Reading substitutions in a nanobody designed against CheD

The target is the probable chemoreceptor glutamine deamidase CheD from Thermodesulfobacteriota: MLLAERQSGRGSYFEPEFGTVAVKIVAGECLATADPIAITTVLGSCVSVCLYDIELGVGGMNHFMLPELLQGRSASPCSRACSSNCCARYGSCAMRLLLQQLEQLGSNRSRLAAKVFGAGRVMAMATDIGASNASFALEYLRQEGIPVVASDLGDCCPRKLVFFPRTGKAWVKRMRDLPAARG

The starting binder is a nanobody of 123 residues: QVQLQESGGGLVQAGGSLRLSCTTSGRTSDISSLSWFRQAPGEEREFVGVIPWEGDLTDYADSVKGRFTISRDNAKNTFYLQMNSLKTEDTAVYYCAALALPGDISTEPKYYWGQGTQVTVSS

Modelled complex:
Amino acid sequence: MLLAERQSGRGSYFEPEFGTVAVKIVAGECLATADPIAITTVLGSCVSVCLYDIELGVGGMNHFMLPELLQGRSASPCSRACSSNCCARYGSCAMRLLLQQLEQLGSNRSRLAAKVFGAGRVMAMATDIGASNASFALEYLRQEGIPVVASDLGDCCPRKLVFFPRTGKAWVKRMRDLPAARG
Amino acid sequence: QVQLQESGGGLVQAGGSLRLSCTTSGRTSDISSLSWFRQAPGEEREFVGVIPWEGDLTDYADSVKGRFTISRDNAKNTFYLQMNSLKTEDTAVYYCAALALPGDISTEPKYYWGQGTQVTVSS
């Protein structure tokens, strides 16, 4: 069993479109690994931050839905009592958990690079949750001193993302014909 | 561009073994993985196994797991498919394929394929 399978609770599978073994994560999940596999996800207004160590051949990805939990206090109780899925719905927890998992794999923050994806305006709603998620991710990475070397953010389409933690390579497919809930 | 050339195919009796080679040349900096596929007459191309371009963790289709092994010799720029306990249903043209992911973000998969080598398993 791959380490990534134990951490995600999902088995690996062959992803034929990309010719690789992959583990899928969904909103609220976070996975870092040294396994020679891909991590995949589908993004609407959510954001994934992909981090990789430029020397160690390790990396990871999160998938968060909302920028951060704000209730008049900045401190969140999630880090003490929360499962990783619950905390990783919010950007601040998702980033902390991803960095924590990378540190457990022996990474160092000074060697990390980032790629940021998603944040589509996929619903005709007044509130642009995607833009808020993207702004949060980019500012968090700037404050942590982690360079964003590439991004694919915004627009009005969902995305399928395939990220390779050991190399930092990424593959993005815009999904213009994705079935809508009403169609 | 990466170029791939398979060799080592042939006729073998059921229960026997055969080792295929895939020699790589050209530009490999964008290659993320090397895979083996096979295609029997009248059937769709079927995944056999995969090895990452950097690293040694392999995976295989269920139909060949435990019988087939992928390895490499970096000094010779060659990947191997060791096929043991061969069955008549393993008869197919075998292809090696390299998946390229150019640039920091890629939007379309780019596979480079070899010409294929025939494996025939007789009863």

Residues are numbered sequentially along each chain, with no antibody scheme. Every structure here is computed, and every reported effect rests on a model's assessment of the interface, with nothing measured.

The site consists mostly of strands, with aromatic side chains beside lysines. The nanobody's third binding loop, CDR3, lies against target Phe18, Phe117, Phe164 and Trp171, while Asp30 in CDR1 forms a salt bridge with target Lys169. Each variant is made from the best design so far, initially the starting binder, and substitutions carry forward only where stated.

Pro52 in CDR2 grazes target Pro36. True or false: changing Pro52 to Leu makes the nanobody bind less tightly.

Prediction: True, it is expected to bind less tightly. The model cannot place this variant with confidence. Proline restricts the backbone, so the loop may depend on its rigidity or its compact size.

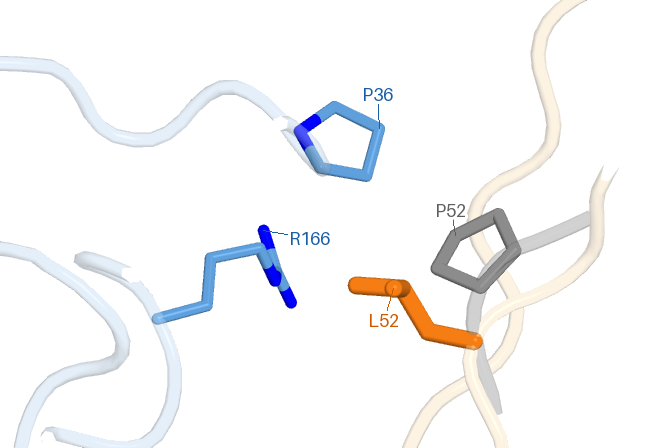
Pro52 to Leu is shown with the old side chain gray, the new one orange, and target Pro36 and Arg166 blue. In every panel, a dashed line is a polar contact in that particular model; some don't hold up in repeat predictions, and the text doesn't count them.

Asp59 in CDR2 has no consistent contact with the target. Does changing Asp59 to Glu hurt or help?

Prediction: Neither, as computed binding is about the same. The longer side chain reaches target Val21, a reminder that an added contact need not improve a design.

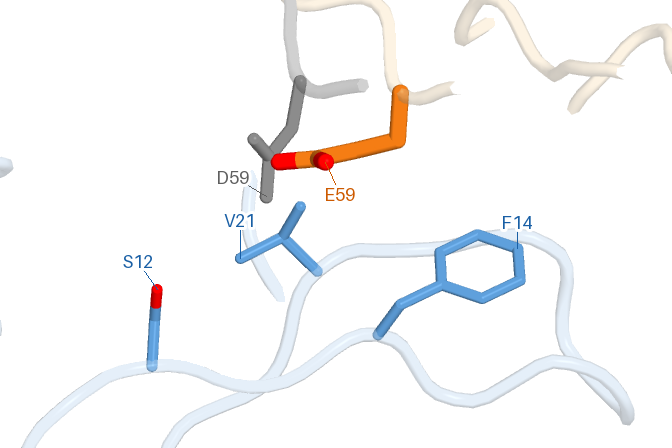
Asp59 to Glu is shown with target Ser12, Phe14 and Val21.

In CDR3, Leu101 rests against target Phe164 and Trp171, and Tyr111 brushes target Phe18 and Gly19. Is Leu101 to Arg, together with Tyr111 to Trp, a favourable change?

Prediction: No, it is modelled as unfavourable, and no reliable complex emerges. A charge may be poorly suited to that aromatic patch, though either substitution could be responsible.

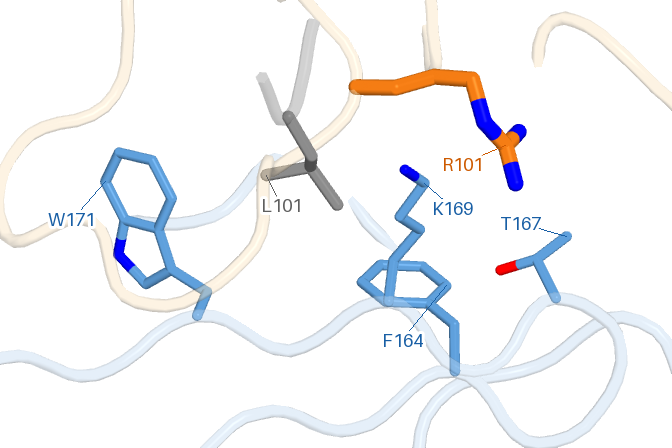
Leu101 to Arg is shown with target Phe164, Thr167, Lys169 and Trp171.

Does Leu101 to Asn alone, at the same contact with target Phe164 and Trp171, make a weaker binder?

Prediction: Yes, predicted binding is weaker, and the binder's placement is uncertain. Asparagine is close to leucine in size but polar, which suggests that the patch prefers a hydrophobic partner.

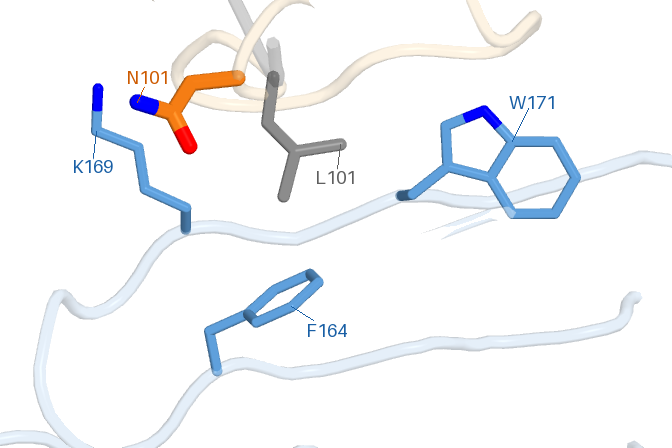
Leu101 to Asn is shown with target Phe164, Lys169 and Trp171.

Ser32 in CDR1 and Leu101 in CDR3 both touch target Phe164. Is a variant with Ser32 to Val and Leu101 to Asp better than the best design so far?

Prediction: No, it is expected to be a poorer binder, with no dependable structure to inspect. Burying a charge at position 101 is a plausible cost, but this pair cannot reveal what valine does alone.

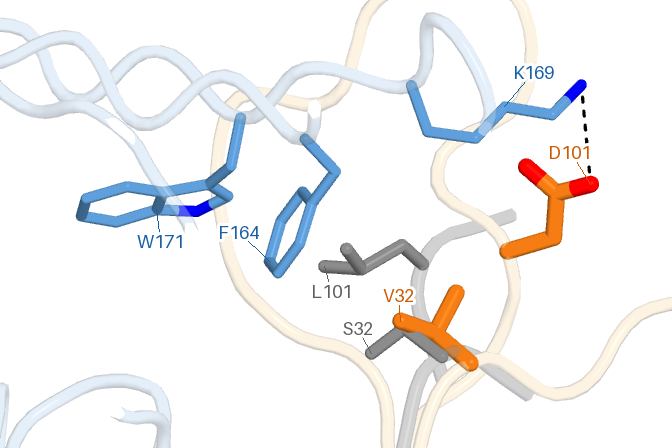
Leu101 to Asp and Ser32 to Val are shown with target Phe164, Lys169 and Trp171.

In CDR3, Asp104 makes a backbone hydrogen bond to target Lys115, and Ser106 pairs backbone to backbone with target Ala170 and Val172. True or false: Asp104 to Val with Ser106 to Asp loosens binding.

Prediction: True, modelled binding is looser, and the new contacts cannot be trusted. Side chains influence loop shape, so either substitution might disturb these backbone bonds.

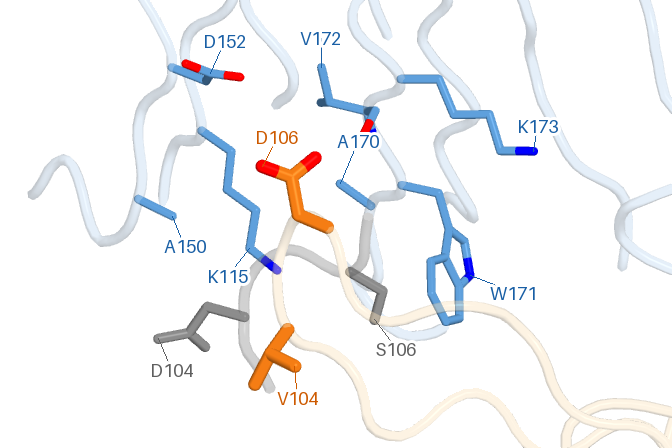
Asp104 to Val and Ser106 to Asp are shown with target Lys115, Asp152, Ala170 and Val172.

Glu108 in CDR3 makes only glancing contact with target Trp171. Say whether Glu108 to Arg hurts or helps.

Prediction: It hurts predicted binding, and the model settles on no confident arrangement. The charge is reversed, but so faint an original contact does not explain the loss.

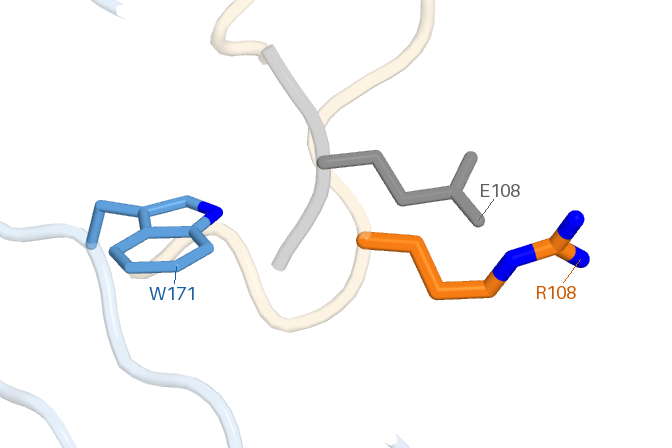
Glu108 to Arg is shown with target Trp171.

Binder Ser32 sits against target Phe164, and Leu57 in CDR2 against target Leu2. Is Ser32 to Thr with Leu57 to Ile favourable?

Prediction: Yes, it is computed to be favourable, and both substitutions carry forward. Thr32 touches target Phe164 and Lys169, while Ile57 touches target Leu2 and Pro36. Both new side chains branch near the backbone and may fit more snugly, although their contributions cannot be separated.

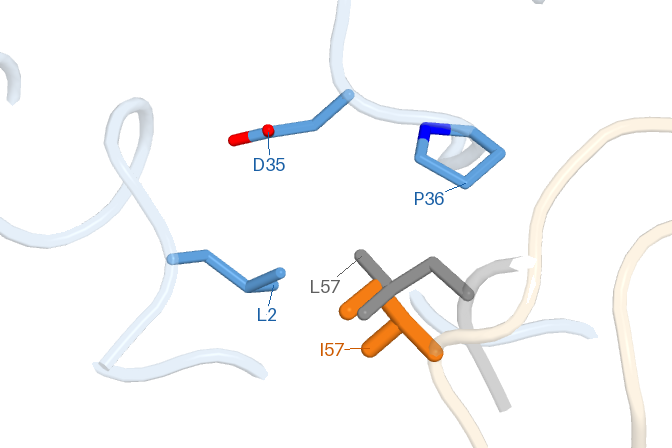
Leu57 to Ile is shown with target Leu2, Asp35 and Pro36.

Binder Thr32 now lies against target Phe164 and Lys169. Does Thr32 to Val make a weaker binder?

Prediction: No, it is predicted to make a far stronger one, which becomes the best design so far. Val32 keeps the contact with target Phe164 but not Lys169, and binder Ser33 now nestles against target Gly19. Valine has threonine's shape with a methyl replacing the hydroxyl, so a fully nonpolar surface probably suits the aromatic ring better. In hindsight, this points to Asp101 as the likely problem in the earlier variant containing Val32.

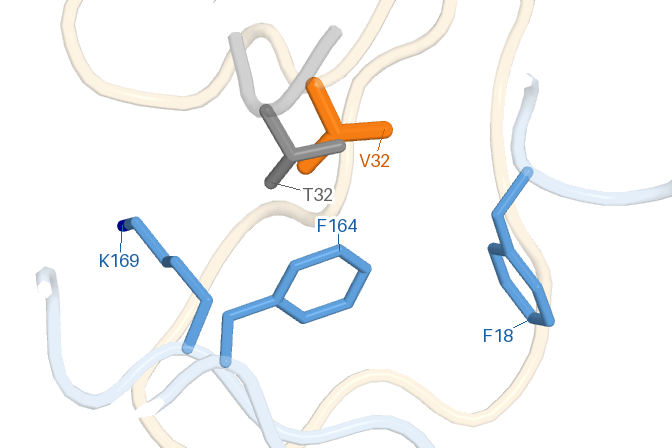
Thr32 to Val is shown with target Phe18, Phe164 and Lys169.

Gly55 in CDR2 just reaches target Pro36. Is the Gly55 to Asp variant a better binder than the best design so far?

Prediction: No, it is modelled as poorer. Asp55 makes fuller contact with target Pro36, so the contacts do not account for the decline. The loop may need a backbone conformation that glycine adopts more easily.

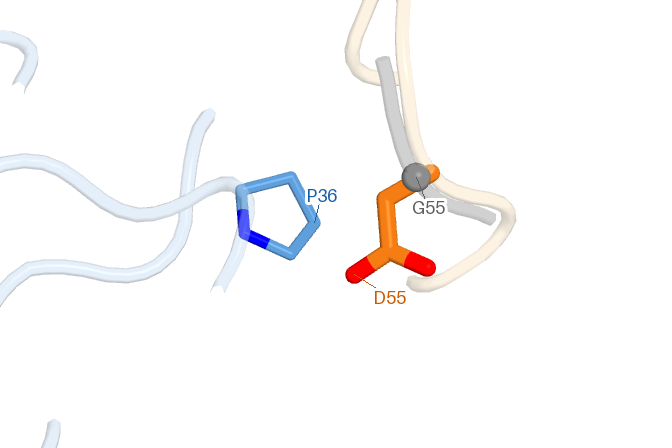
Gly55 to Asp is shown with target Pro36.

Glu54 in CDR2 forms a salt bridge with target Arg166, and Leu99 in CDR3 leans on target Phe18. True or false: the variant with Glu54 to Leu and Leu99 to His binds less tightly.

Prediction: False, expected binding is roughly equal, and the pair is not kept. Leu54 gives up the salt bridge and only skims target Pro36, Arg166 and Thr167, and binder Pro109 loses its contact with target Trp171. His99 stays against target Phe18 and adds a hydrogen bond to the backbone of target Glu17. The gains and losses may cancel.

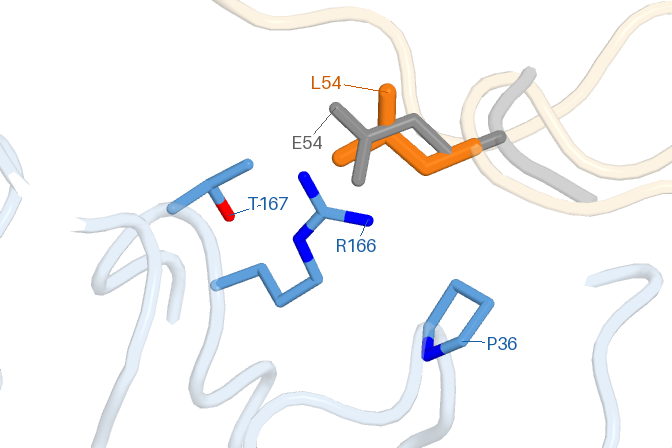
Glu54 to Leu is shown with target Pro36, Arg166 and Thr167.

In the best design so far, Pro52 rests on target Thr20, and Gly55 grazes target Pro36. Does Pro52 to Leu with Gly55 to Thr hurt or help?

Prediction: It greatly hurts computed binding, leaving no credible docking arrangement. Both positions also fare worse when changed alone, consistent with proline and glycine shaping CDR2.

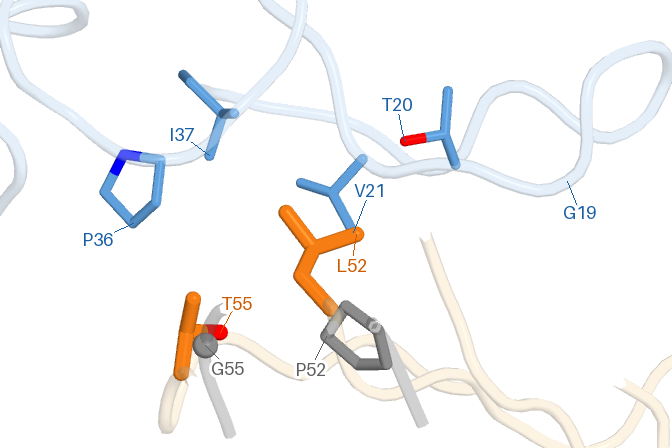
Pro52 to Leu and Gly55 to Thr are shown with target Gly19, Thr20, Val21 and Pro36.

Binder Asp59 now touches target Phe14, while Ser106 retains its backbone pairing with target Ala170 and Val172. Is Asp59 to Phe with Ser106 to Met favourable?

Prediction: No, it is predicted to be strongly unfavourable, and the complex is too uncertain to read. Both replacements are bulkier, and either might crowd the interface.

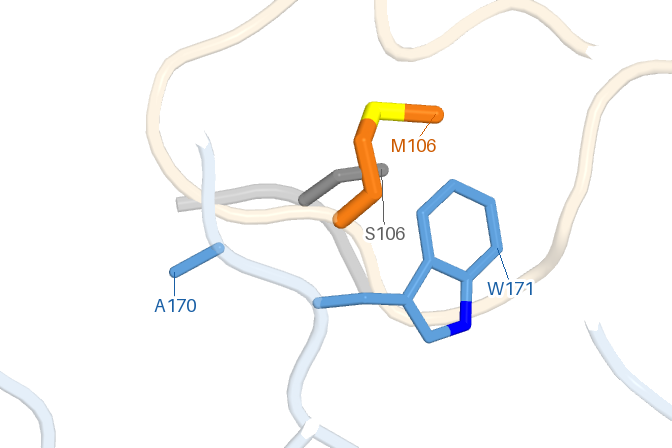
Ser106 to Met is shown with target Ala170 and Trp171.

Beside that backbone pairing, Thr107 in CDR3 lightly touches target Trp171 and Val172. Does Ser106 to Val with Thr107 to Val make a weaker binder?

Prediction: Yes, modelled binding is weaker. Yet Val106 preserves the pairing and lies against target Trp171, Val107 makes a backbone hydrogen bond to that tryptophan, and binder Asp104 gains a salt bridge with target Lys115. These added contacts leave the result unexplained.

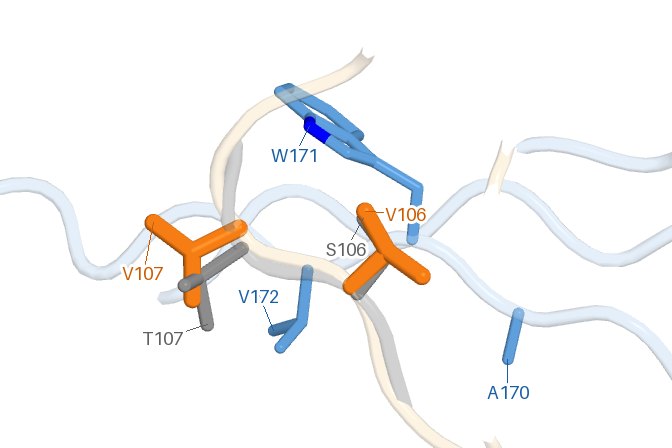
Ser106 to Val and Thr107 to Val are shown with target Ala170, Trp171 and Val172.

In CDR3, Leu101 now meets target Phe18, Phe164 and Trp171, while Ile105 fits among target Phe117, Ala150, Ser151 and Val172. Does Leu101 to Thr with Ile105 to Phe give a better binder?

Prediction: No, it is expected to be far poorer, and its position on the target is unresolved. Threonine may cover the aromatic patch poorly, phenylalanine may be too large for isoleucine's place, or both.

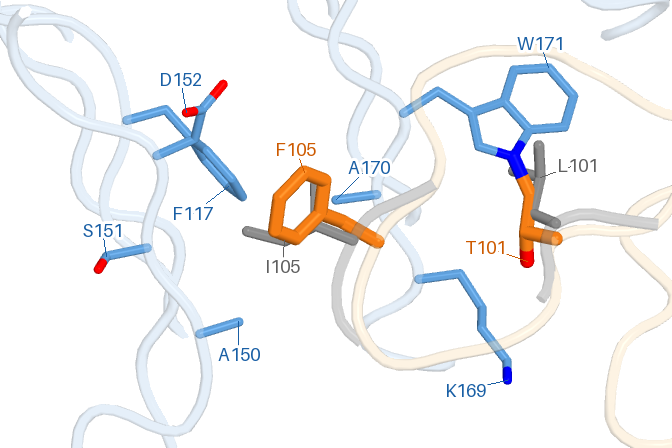
Leu101 to Thr and Ile105 to Phe are shown with target Phe117, Ala150, Ser151 and Trp171.

The best design overall carries Ser32 to Val and Leu57 to Ile: QVQLQESGGGLVQAGGSLRLSCTTSGRTSDIVSLSWFRQAPGEEREFVGVIPWEGDITDYADSVKGRFTISRDNAKNTFYLQMNSLKTEDTAVYYCAALALPGDISTEPKYYWGQGTQVTVSS

It ranks far above the start in predicted binding, and its interface is modelled with moderate confidence. In this complex, binder Ile57 lies against target Val21.

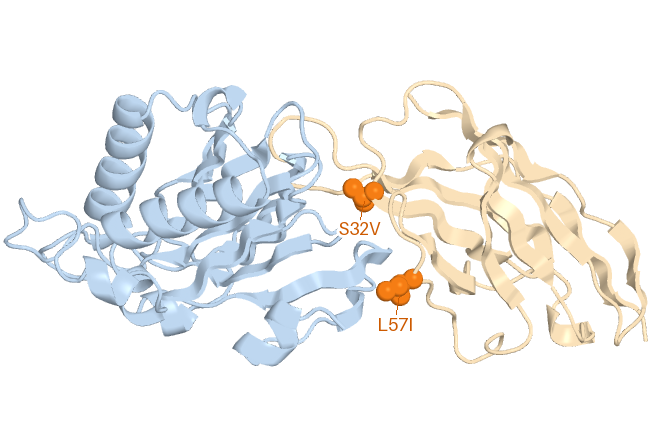
The final complex is shown with the target pale blue, the binder pale orange, and side chains that differ from the start as orange spheres.

Against this target, the predictions favour aliphatic side chains on the aromatic surface. Valine at binder position 32 covers target Phe164, leucine at 101 meets target Phe18, Phe164 and Trp171, and isoleucine at 105 sits by target Phe117 and Val172. The evidence is clearest for positions 32 and 101, where single substitutions isolate the effect.

Around that core, the favoured design pairs the backbone of Ser106 with target Ala170 and Val172. Its Asp30 and Glu54 form salt bridges with target Lys169 and Arg166, though the latter bridge may be dispensable. The predictions also favour keeping binder Pro52, Gly55 and Glu108. They argue against polar or charged residues at 101 and, less certainly because those substitutions come in pairs, against larger side chains at 105 and 106.